Client: The target is a DUF86 domain-containing protein from the DPANN group.

Target sequence: MRKEEIKNKITVTADSIEIVKENFPDSFKNFSDSGLIKDGIYKKIEFAIESIIDIFNIINSDLRLGVPEVEEDVLNNLRKNKIFNSNILGLVEEMKGFRNILVHRYGEINDKQAFETIKAGLKDFELIIEEIEDFLKKN

Starting binder: MISLEEFKKIYKKISVSPSIAEFLLLEVNNDENFEKFKKEAIKMFEERAKEDGKLKKYVKKKQ

Backbone model:
């Protein structure tokens, strides 16, 4: 298993989330008025989610859980084989949905709801990283 | 066929992240996006229910 590549992606994810935390405005008004900082937060969140997805793709491939026909197959293969608990995988599935809006509907984003969602979800990245780190220790 | 409003109620009940669920449901405000989102969401929850018996009753009951 490509543990060093996974560890590098964990570092990239953690660094991206730290940058978001360091620059996260204390109010929606300041977020809405922040210009490039708002755009940078959205981009760092997108990147962090993509890095997590890449980690799960590596694990699926290296454990040979099945060749995915569609992107959803990776998380479902991990669930069926009990590699991660269903709540963690469900969280990643829902984060993929959030990232898809950032990528495909950027000019139409509800900034108020995005602000609240990111604020509430920063701890979820830490939870996911911890679960991946525990997996690496046992495998 | 379930209505958009009925689907939103079920989705909020069984999603893992209430804040992400609220965000995503704001994006499915028209019929074209709703059917694609509903199909993907039902498929996702059916796969989860295979491994989590607690979810099975929500999927059967509200579909």
């Amino acid at each position: 298993m490509r543990k060093e590549e996974i560890k590098n992606k964990i570092t990239v994810t953690a660094d991206s989330i730290e940058i978001v935390k360091e620059n996260f405005p204390d109010s929606f008004k300041n977020f809405s008025d922040s210009g490039l900082i708002k755009d940078g937060i959205y981009k760092k969140i997108e990147f962090a989610i993509e890095s997590i997805i890449d980690i799960f793709n590596i694990i699926n491939s290296d454990l040979r859980l099945g060749v995915p026909e569609v992107e959803e197959d990776v998380l479902n293969n991990l669930r069926k084989n009990k590699i991660f608990n269903s709540n963690i995988l469900g969280l990643v599935e829902e984060m993929k949905g959030f990232r898809n809006i950032l990528v495909h509907r950027y000019g139409e984003i509800n900034d108020k709801q995005a602000f609240e969602t990111i604020k509430a979800g920063l701890k979820d990245f830490e939870l996911i990283i911890e679960e991946i780190e525990d997996f690496l220790k046992k495998n | 066929m379930i209505s958009l409003e009925e689907f939103k109620k079920i989705y909020k009940k069984i999603s893992v992240s209430p804040s992400i669920a609220e965000f995503l449901l704001l994006e499915v405000n028209n019929d074209e996006n709703f059917e694609k989102f509903k199909k993907e969401a039902i498929k996702m929850f059916e796969e989860r229910a295979k491994e989590d018996g607690k979810l099975k009753k929500y999927v059967k009951k509200k579909q």

Consultant: Every structure and binding effect discussed here comes from calculation rather than experiment.

Client: What happens with lysine in place of the binder's Glu35?

Consultant: It is predicted to impair binding. Glu35, in helix 3, has no stable contact with the target, and the lysine variant cannot be placed reliably, so contacts do not explain the loss. The starting design remains the parent.

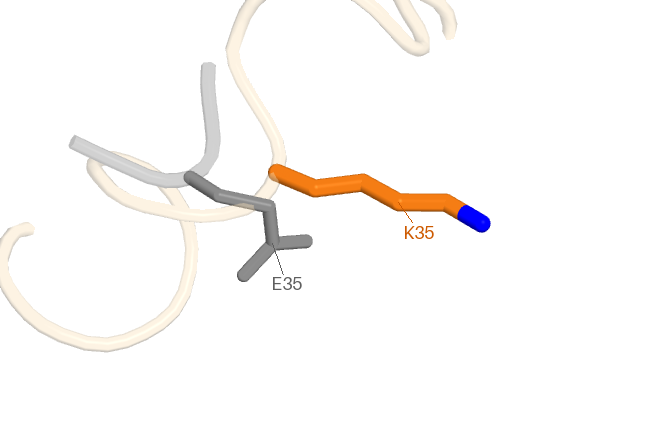
Lysine in place of Glu35, overlaid on the parent's pose, with the old side chain gray and the new one orange; target residues, otherwise blue, are too distant to appear. Each close-up shows one of several predicted models, with close polar atoms joined by dashes; only those that persist from model to model count as bonds in the text.

Client: What about aspartate in place of Asn29, valine in place of Ile42 and proline in place of Gly53?

Consultant: Together they give a large predicted gain and become the new parent. These positions, in a loop, helix 3 and helix 4 respectively, make no lasting target contact before or after. The binder's Val16 does pick up packing against the target's Glu94. An effect on the binder's own shape is possible, but no single mutation can take the credit.

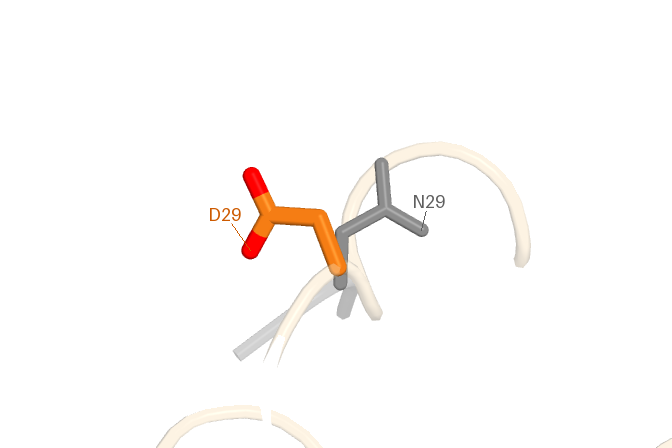
Aspartate in place of Asn29, with no target residue near enough to show.

Client: And glutamate in place of Ile20?

Consultant: The calculation strongly disfavors it. Ile20, in helix 2, rests against the target's Glu94, Met95 and Thr117, whereas the variant has no dependable bound position. The likely reason is that glutamate puts a negative charge where a hydrocarbon fitted, right beside an acidic target residue.

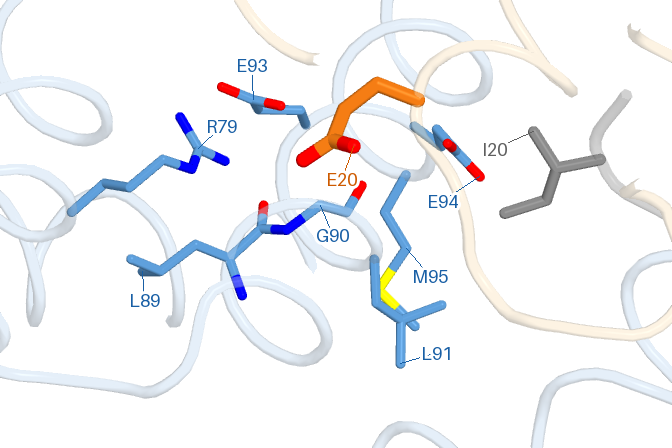
Glutamate in place of Ile20, overlaid on the parent's pose near target Glu93, Glu94 and Met95.

Client: This round has lysine in place of Leu4, leucine in place of Ile20 and glutamate in place of Lys43.

Consultant: That is a predicted loss. Leu20 keeps isoleucine's partners and also reaches the target's Phe98, while position 4 stays off the interface. Lys43 had no regular partner, but Glu43 lies near the target's Glu72 and may be repelled. The target's Glu94 also trades packing with binder Val16 for a hydrogen bond with binder Ser15. Leucine's own effect cannot be separated out.

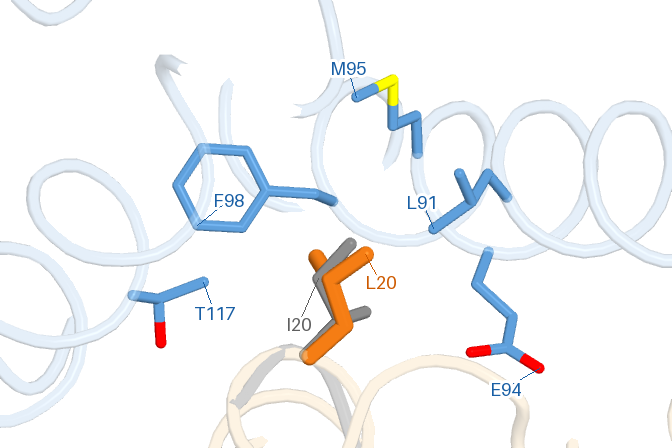
Leucine in place of Ile20, among target Glu94, Met95, Phe98 and Thr117.

Client: How about proline in place of Phe23, tyrosine in place of Glu27 and lysine in place of Glu47?

Consultant: They are predicted to impair binding greatly. In the parent, Phe23 nestles against target Phe98, Ile101, Gln113 and Ala114. Glu27 touches target Ile101 and forms a salt bridge with target Arg105, and Glu47 meets target Asn76. No credible complex emerges for the variant. Proline removes an aromatic ring and could distort helix 2, though the other mutations may contribute.

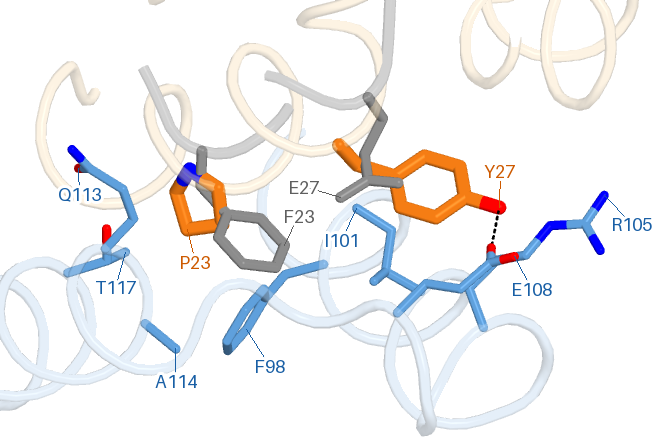
Proline in place of Phe23 and tyrosine in place of Glu27, near target Phe98, Ile101, Arg105 and Gln113.

Client: What of valine in place of Ile20, phenylalanine in place of Glu47 and arginine in place of Glu51?

Consultant: The predicted loss is large, and the variant's placement is too uncertain to read contacts from. Valine shortens the side chain that reached target Met95. Glu51 lay against target Arg79 and paired with target Lys82, so arginine there, with the acid at binder position 47 also gone, plausibly suits this basic patch poorly.

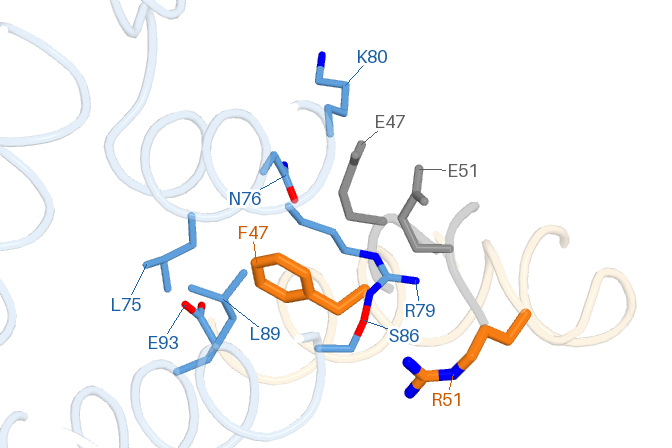
Phenylalanine in place of Glu47 and arginine in place of Glu51, near target Asn76, Arg79 and Lys80.

Client: And methionine in place of Lys62?

Consultant: The calculation strongly favors it, and this variant becomes the parent. Neither side chain at this helix 4 position engages the target consistently. Elsewhere, the binder's Val16 adds packing against target Asn87, but the contacts offer no direct explanation for so large an effect.

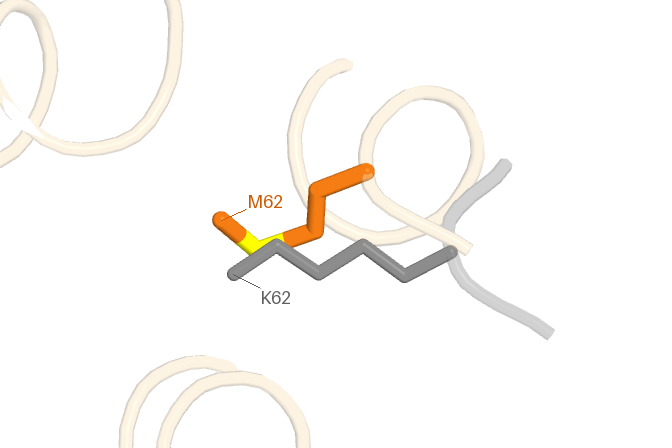
Methionine in place of Lys62, with no target residue within drawing range.

Client: Now take leucine in place of Glu27, leucine in place of Met44 and lysine in place of Arg48.

Consultant: Expect a large predicted loss. Leu27 still touches target Ile101 but cannot pair with target Arg105, and Leu44 keeps methionine's contact with target Glu93. Arg48 formed salt bridges with target Glu93 and Glu94 and a hydrogen bond to the backbone of target Gly90, all of which Lys48 only grazes. Positive charge alone may be insufficient without arginine's reach and broad hydrogen-bonding tip. The binder's Val16 and Leu24 also lose some packing.

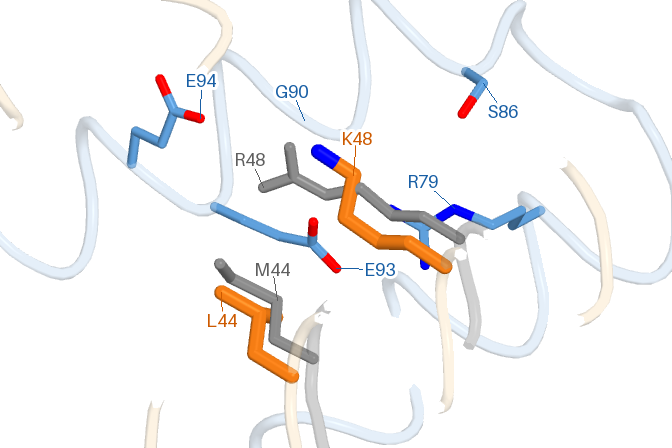
Lysine in place of Arg48 and leucine in place of Met44, facing target Gly90, Glu93 and Glu94.

Client: What comes of alanine in place of Ile20, tyrosine in place of Leu26 and aspartate in place of Glu51?

Consultant: This set is heavily disfavored by the calculation. Ala20 loses target Met95 and scarcely reaches target Glu94 and Thr117. Tyr26 adds a hydrogen bond to target Asn110 but gives up leucine's contact with target Gln113, while Asp51 retains glutamate's partners. Thinner packing along helix 2 is a reasonable suspect.

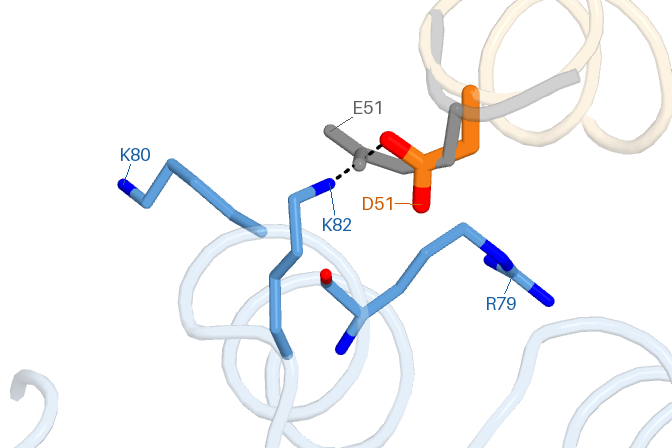
Aspartate in place of Glu51, beside target Arg79, Lys80 and Lys82.

Client: And threonine in place of Ser17, alanine in place of Leu24 and aspartate in place of Glu47?

Consultant: They are predicted to impair binding sharply. Thr17 keeps the backbone hydrogen bond to target Glu94 and adds one through its side chain, and Asp47 gains a hydrogen bond to target Asn76. Ala24, however, loses leucine's fit against target Gly97. Glycine leaves room for a bulky partner, and new polar contacts may not compensate for leaving that space empty.

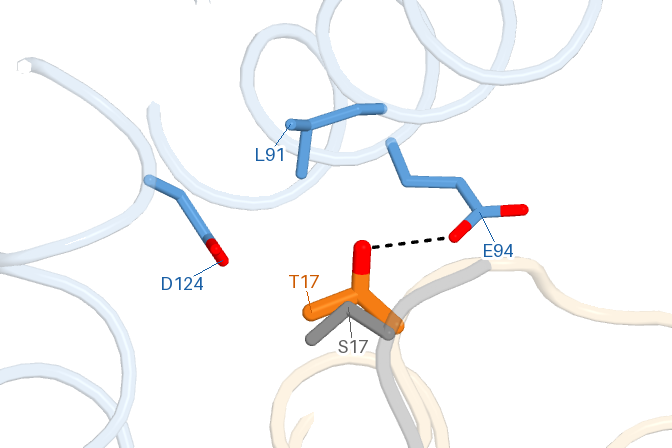
Threonine in place of Ser17, near target Leu91, Glu94 and Asp124.

Client: This round brings phenylalanine in place of Glu27, glutamate in place of Arg48 and glutamine in place of Glu51.

Consultant: The result is a large predicted loss. Phe27 lies against target Ile101, Arg105 and Glu108, Glu48 touches only target Ser86, and Gln51 has no settled partner. All these positions lose their salt bridges, although binder Asp29 now pairs with target Arg105. Reversing the charge that faced target Glu93 and Glu94 is probably costly.

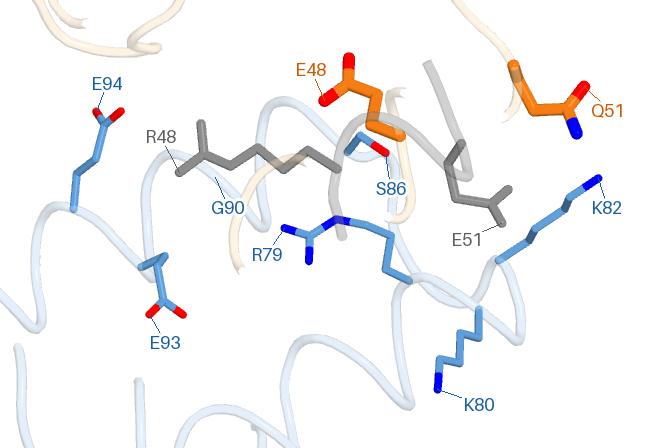
Glutamate in place of Arg48 and glutamine in place of Glu51, near target Arg79, Lys82, Ser86, Glu93 and Glu94.

Client: What about phenylalanine in place of Leu26, isoleucine in place of Glu27 and aspartate in place of Val28?

Consultant: The calculation disfavors them. Phe26 keeps target Asn110 but loses target Gln113, Ile27 lets go of target Ile101 and Arg105, and position 28 remains out of contact. The binder's Phe23 gains target Thr117, while its Val16 packs less widely. Extra hydrophobicity here does not seem to replace the original fit.

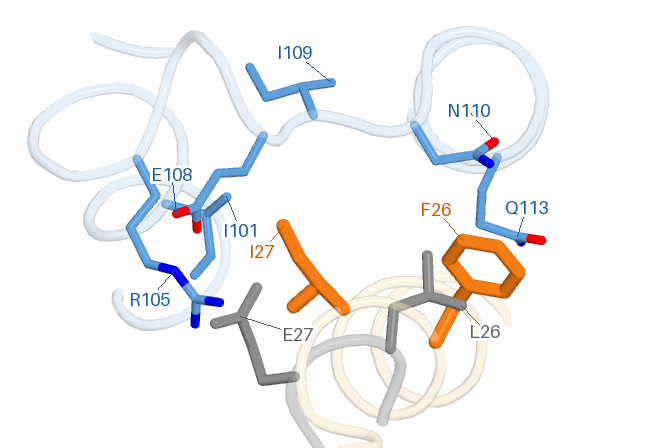
Phenylalanine in place of Leu26 and isoleucine in place of Glu27, near target Ile101, Arg105, Asn110 and Gln113.

Client: And tyrosine in place of Val16?

Consultant: It is predicted to impair binding. This loop valine sits against target Asn87, Gly90, Leu91 and Glu94. Tyrosine preserves the backbone hydrogen bond to target Glu94 but exchanges packing there for target Ser86, suggesting that the compact, branched side chain fits better.

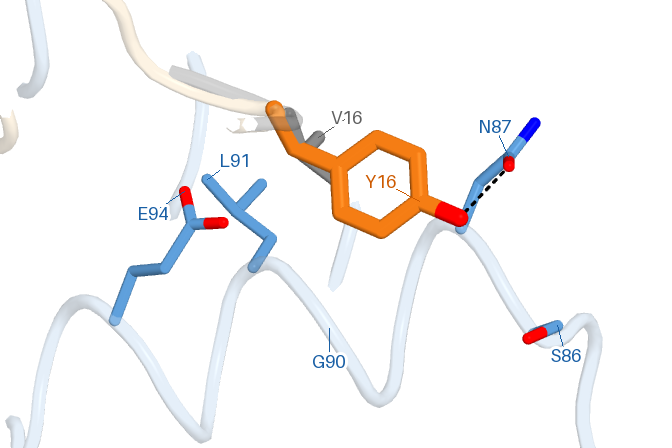
Tyrosine in place of Val16, among target Ser86, Asn87, Gly90, Leu91 and Glu94.

Client: How do asparagine in place of Ser15, asparagine in place of Ile20 and threonine in place of Glu22 fare?

Consultant: They bring a steep predicted loss, with no trustworthy bound arrangement. Ser15 and Glu22 only brushed target Glu94 and Gln113, respectively. Suspicion therefore falls on the polar amide at position 20, where isoleucine met target Met95, though this round does not isolate it.

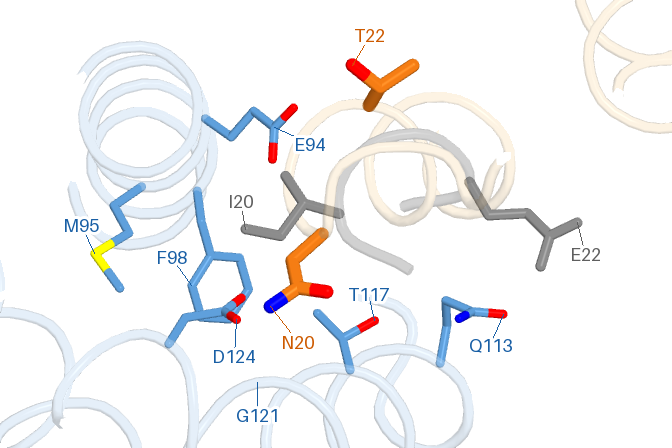
Asparagine in place of Ile20 and threonine in place of Glu22, near target Glu94, Met95, Gln113 and Thr117.

Client: Consider methionine in place of Ile20, methionine in place of Glu27 and arginine in place of Glu51.

Consultant: The calculation strongly disfavors the combination and leaves its new contacts unresolved. Methionine is hydrophobic but more flexible than isoleucine, and the other mutations remove the acids that paired with target Arg105 and Lys82. Any of these could matter.

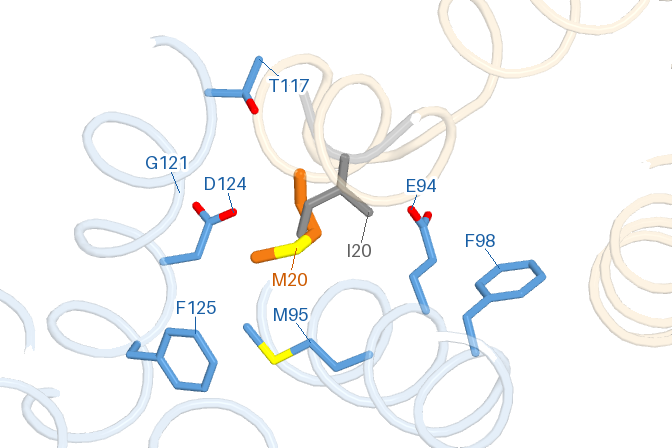
Methionine in place of Ile20, near target Glu94, Met95, Phe98 and Thr117.

Client: What of threonine in place of Ser17, glycine in place of Ile20 and glutamine in place of Glu27?

Consultant: That gives a predicted loss. Thr17 again adds a hydrogen bond to target Glu94, but Gly20 merely skims target Thr117, and Gln27 keeps target Ile101 without the salt bridge. Lost packing and charge pairing may both count. Still, the loss is milder than in the round containing Ala20, so side-chain size there cannot alone explain these outcomes.

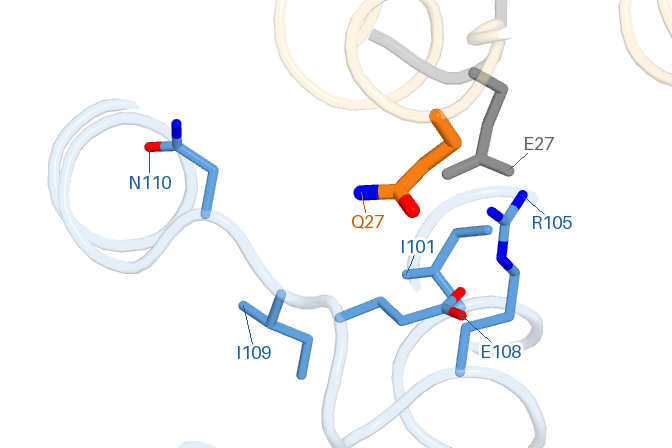
Glutamine in place of Glu27, near target Ile101, Arg105 and Glu108.

Client: And glutamine in place of Glu51 by itself?

Consultant: Predicted binding is essentially unchanged, and the parent stays. Gln51 still leans on target Arg79 but lacks the salt bridge to target Lys82, which suggests that this bridge is dispensable.

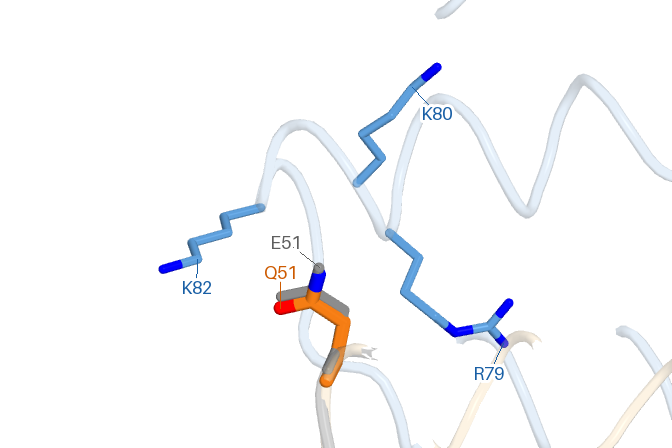
Glutamine in place of Glu51, beside target Arg79, Lys80 and Lys82.

Client: What about glutamine in place of Glu22, proline in place of Phe23 and lysine in place of Glu47?

Consultant: They are predicted to impair binding severely, and no convincing complex forms in the model. The ring that met target Phe98, Ile101, Ile109, Gln113 and Ala114 is gone, and the acid beside target Asn76 becomes a base. Pro23 and Lys47 appeared together earlier too, so their effects remain entangled.

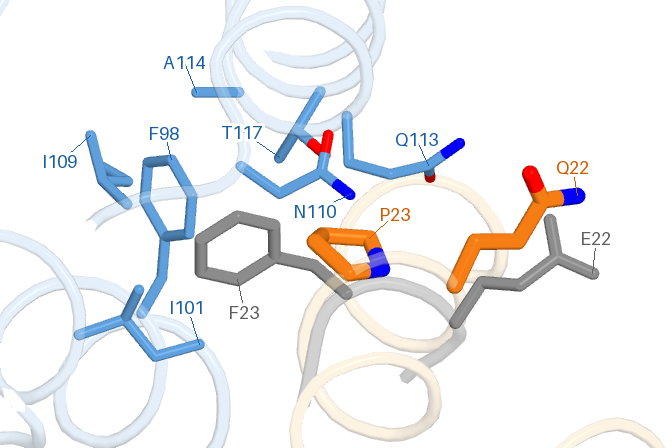
Proline in place of Phe23 and glutamine in place of Glu22, near target Phe98, Ile101, Ile109 and Gln113.

Client: And aspartate in place of Glu51 alone?

Consultant: The calculation shows no clear preference, so the parent keeps glutamate. The shorter acid maintains both the packing against target Arg79 and the bridge to target Lys82. Its earlier loss alongside Ala20 and Tyr26 therefore probably arose from those companions.

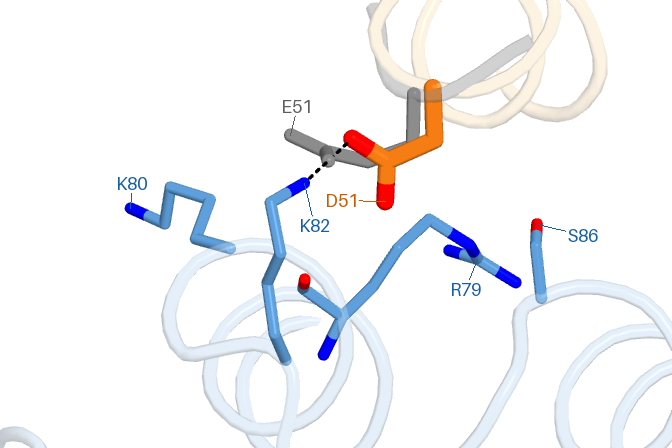
Aspartate in place of Glu51, beside target Arg79, Lys80, Lys82 and Ser86.

Client: Which design comes out best overall?

Consultant: The one carrying aspartate in place of Asn29, valine in place of Ile42, proline in place of Gly53 and methionine in place of Lys62. It shows a large predicted gain over the start and a confidently modelled interface, although none of these mutations makes a lasting target contact.

Final binder: MISLEEFKKIYKKISVSPSIAEFLLLEVDNDENFEKFKKEAVKMFEERAKEDPKLKKYVKKMQ

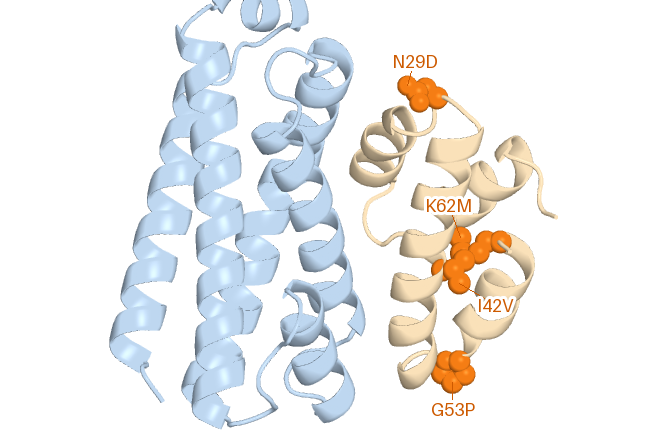
The whole final complex, with the target pale blue, the binder pale orange and the side chains that differ from the start as orange spheres.

Client: So what does this target want from a binder?

Consultant: The predictions favor a compact Val16 beside target Gly90 and Leu91, with the loop's backbone hydrogen-bonded to target Glu94, and a hydrophobic Ile20 against target Met95 and Thr117. Single mutations support both choices. Combined mutations suggest keeping aromatic Phe23 against target Phe98 and Ile101, Leu24 over target Gly97, and Leu26 by target Asn110 and Gln113. They also point to acidic Glu27 opposite target Arg105, Glu47 by target Asn76, and Arg48 spanning target Glu93 and Glu94. Binder position 51 accepts glutamate, aspartate or glutamine.

On the binder, the predictions argue against tyrosine at 16, glutamate at 20 and lysine at 35. Less directly, they argue against proline in helix 2, trimming its hydrophobic side chains, or reversing the interface charges of helix 3. They favor preserving this binding face while exploring positions outside it, where the predicted gains arise.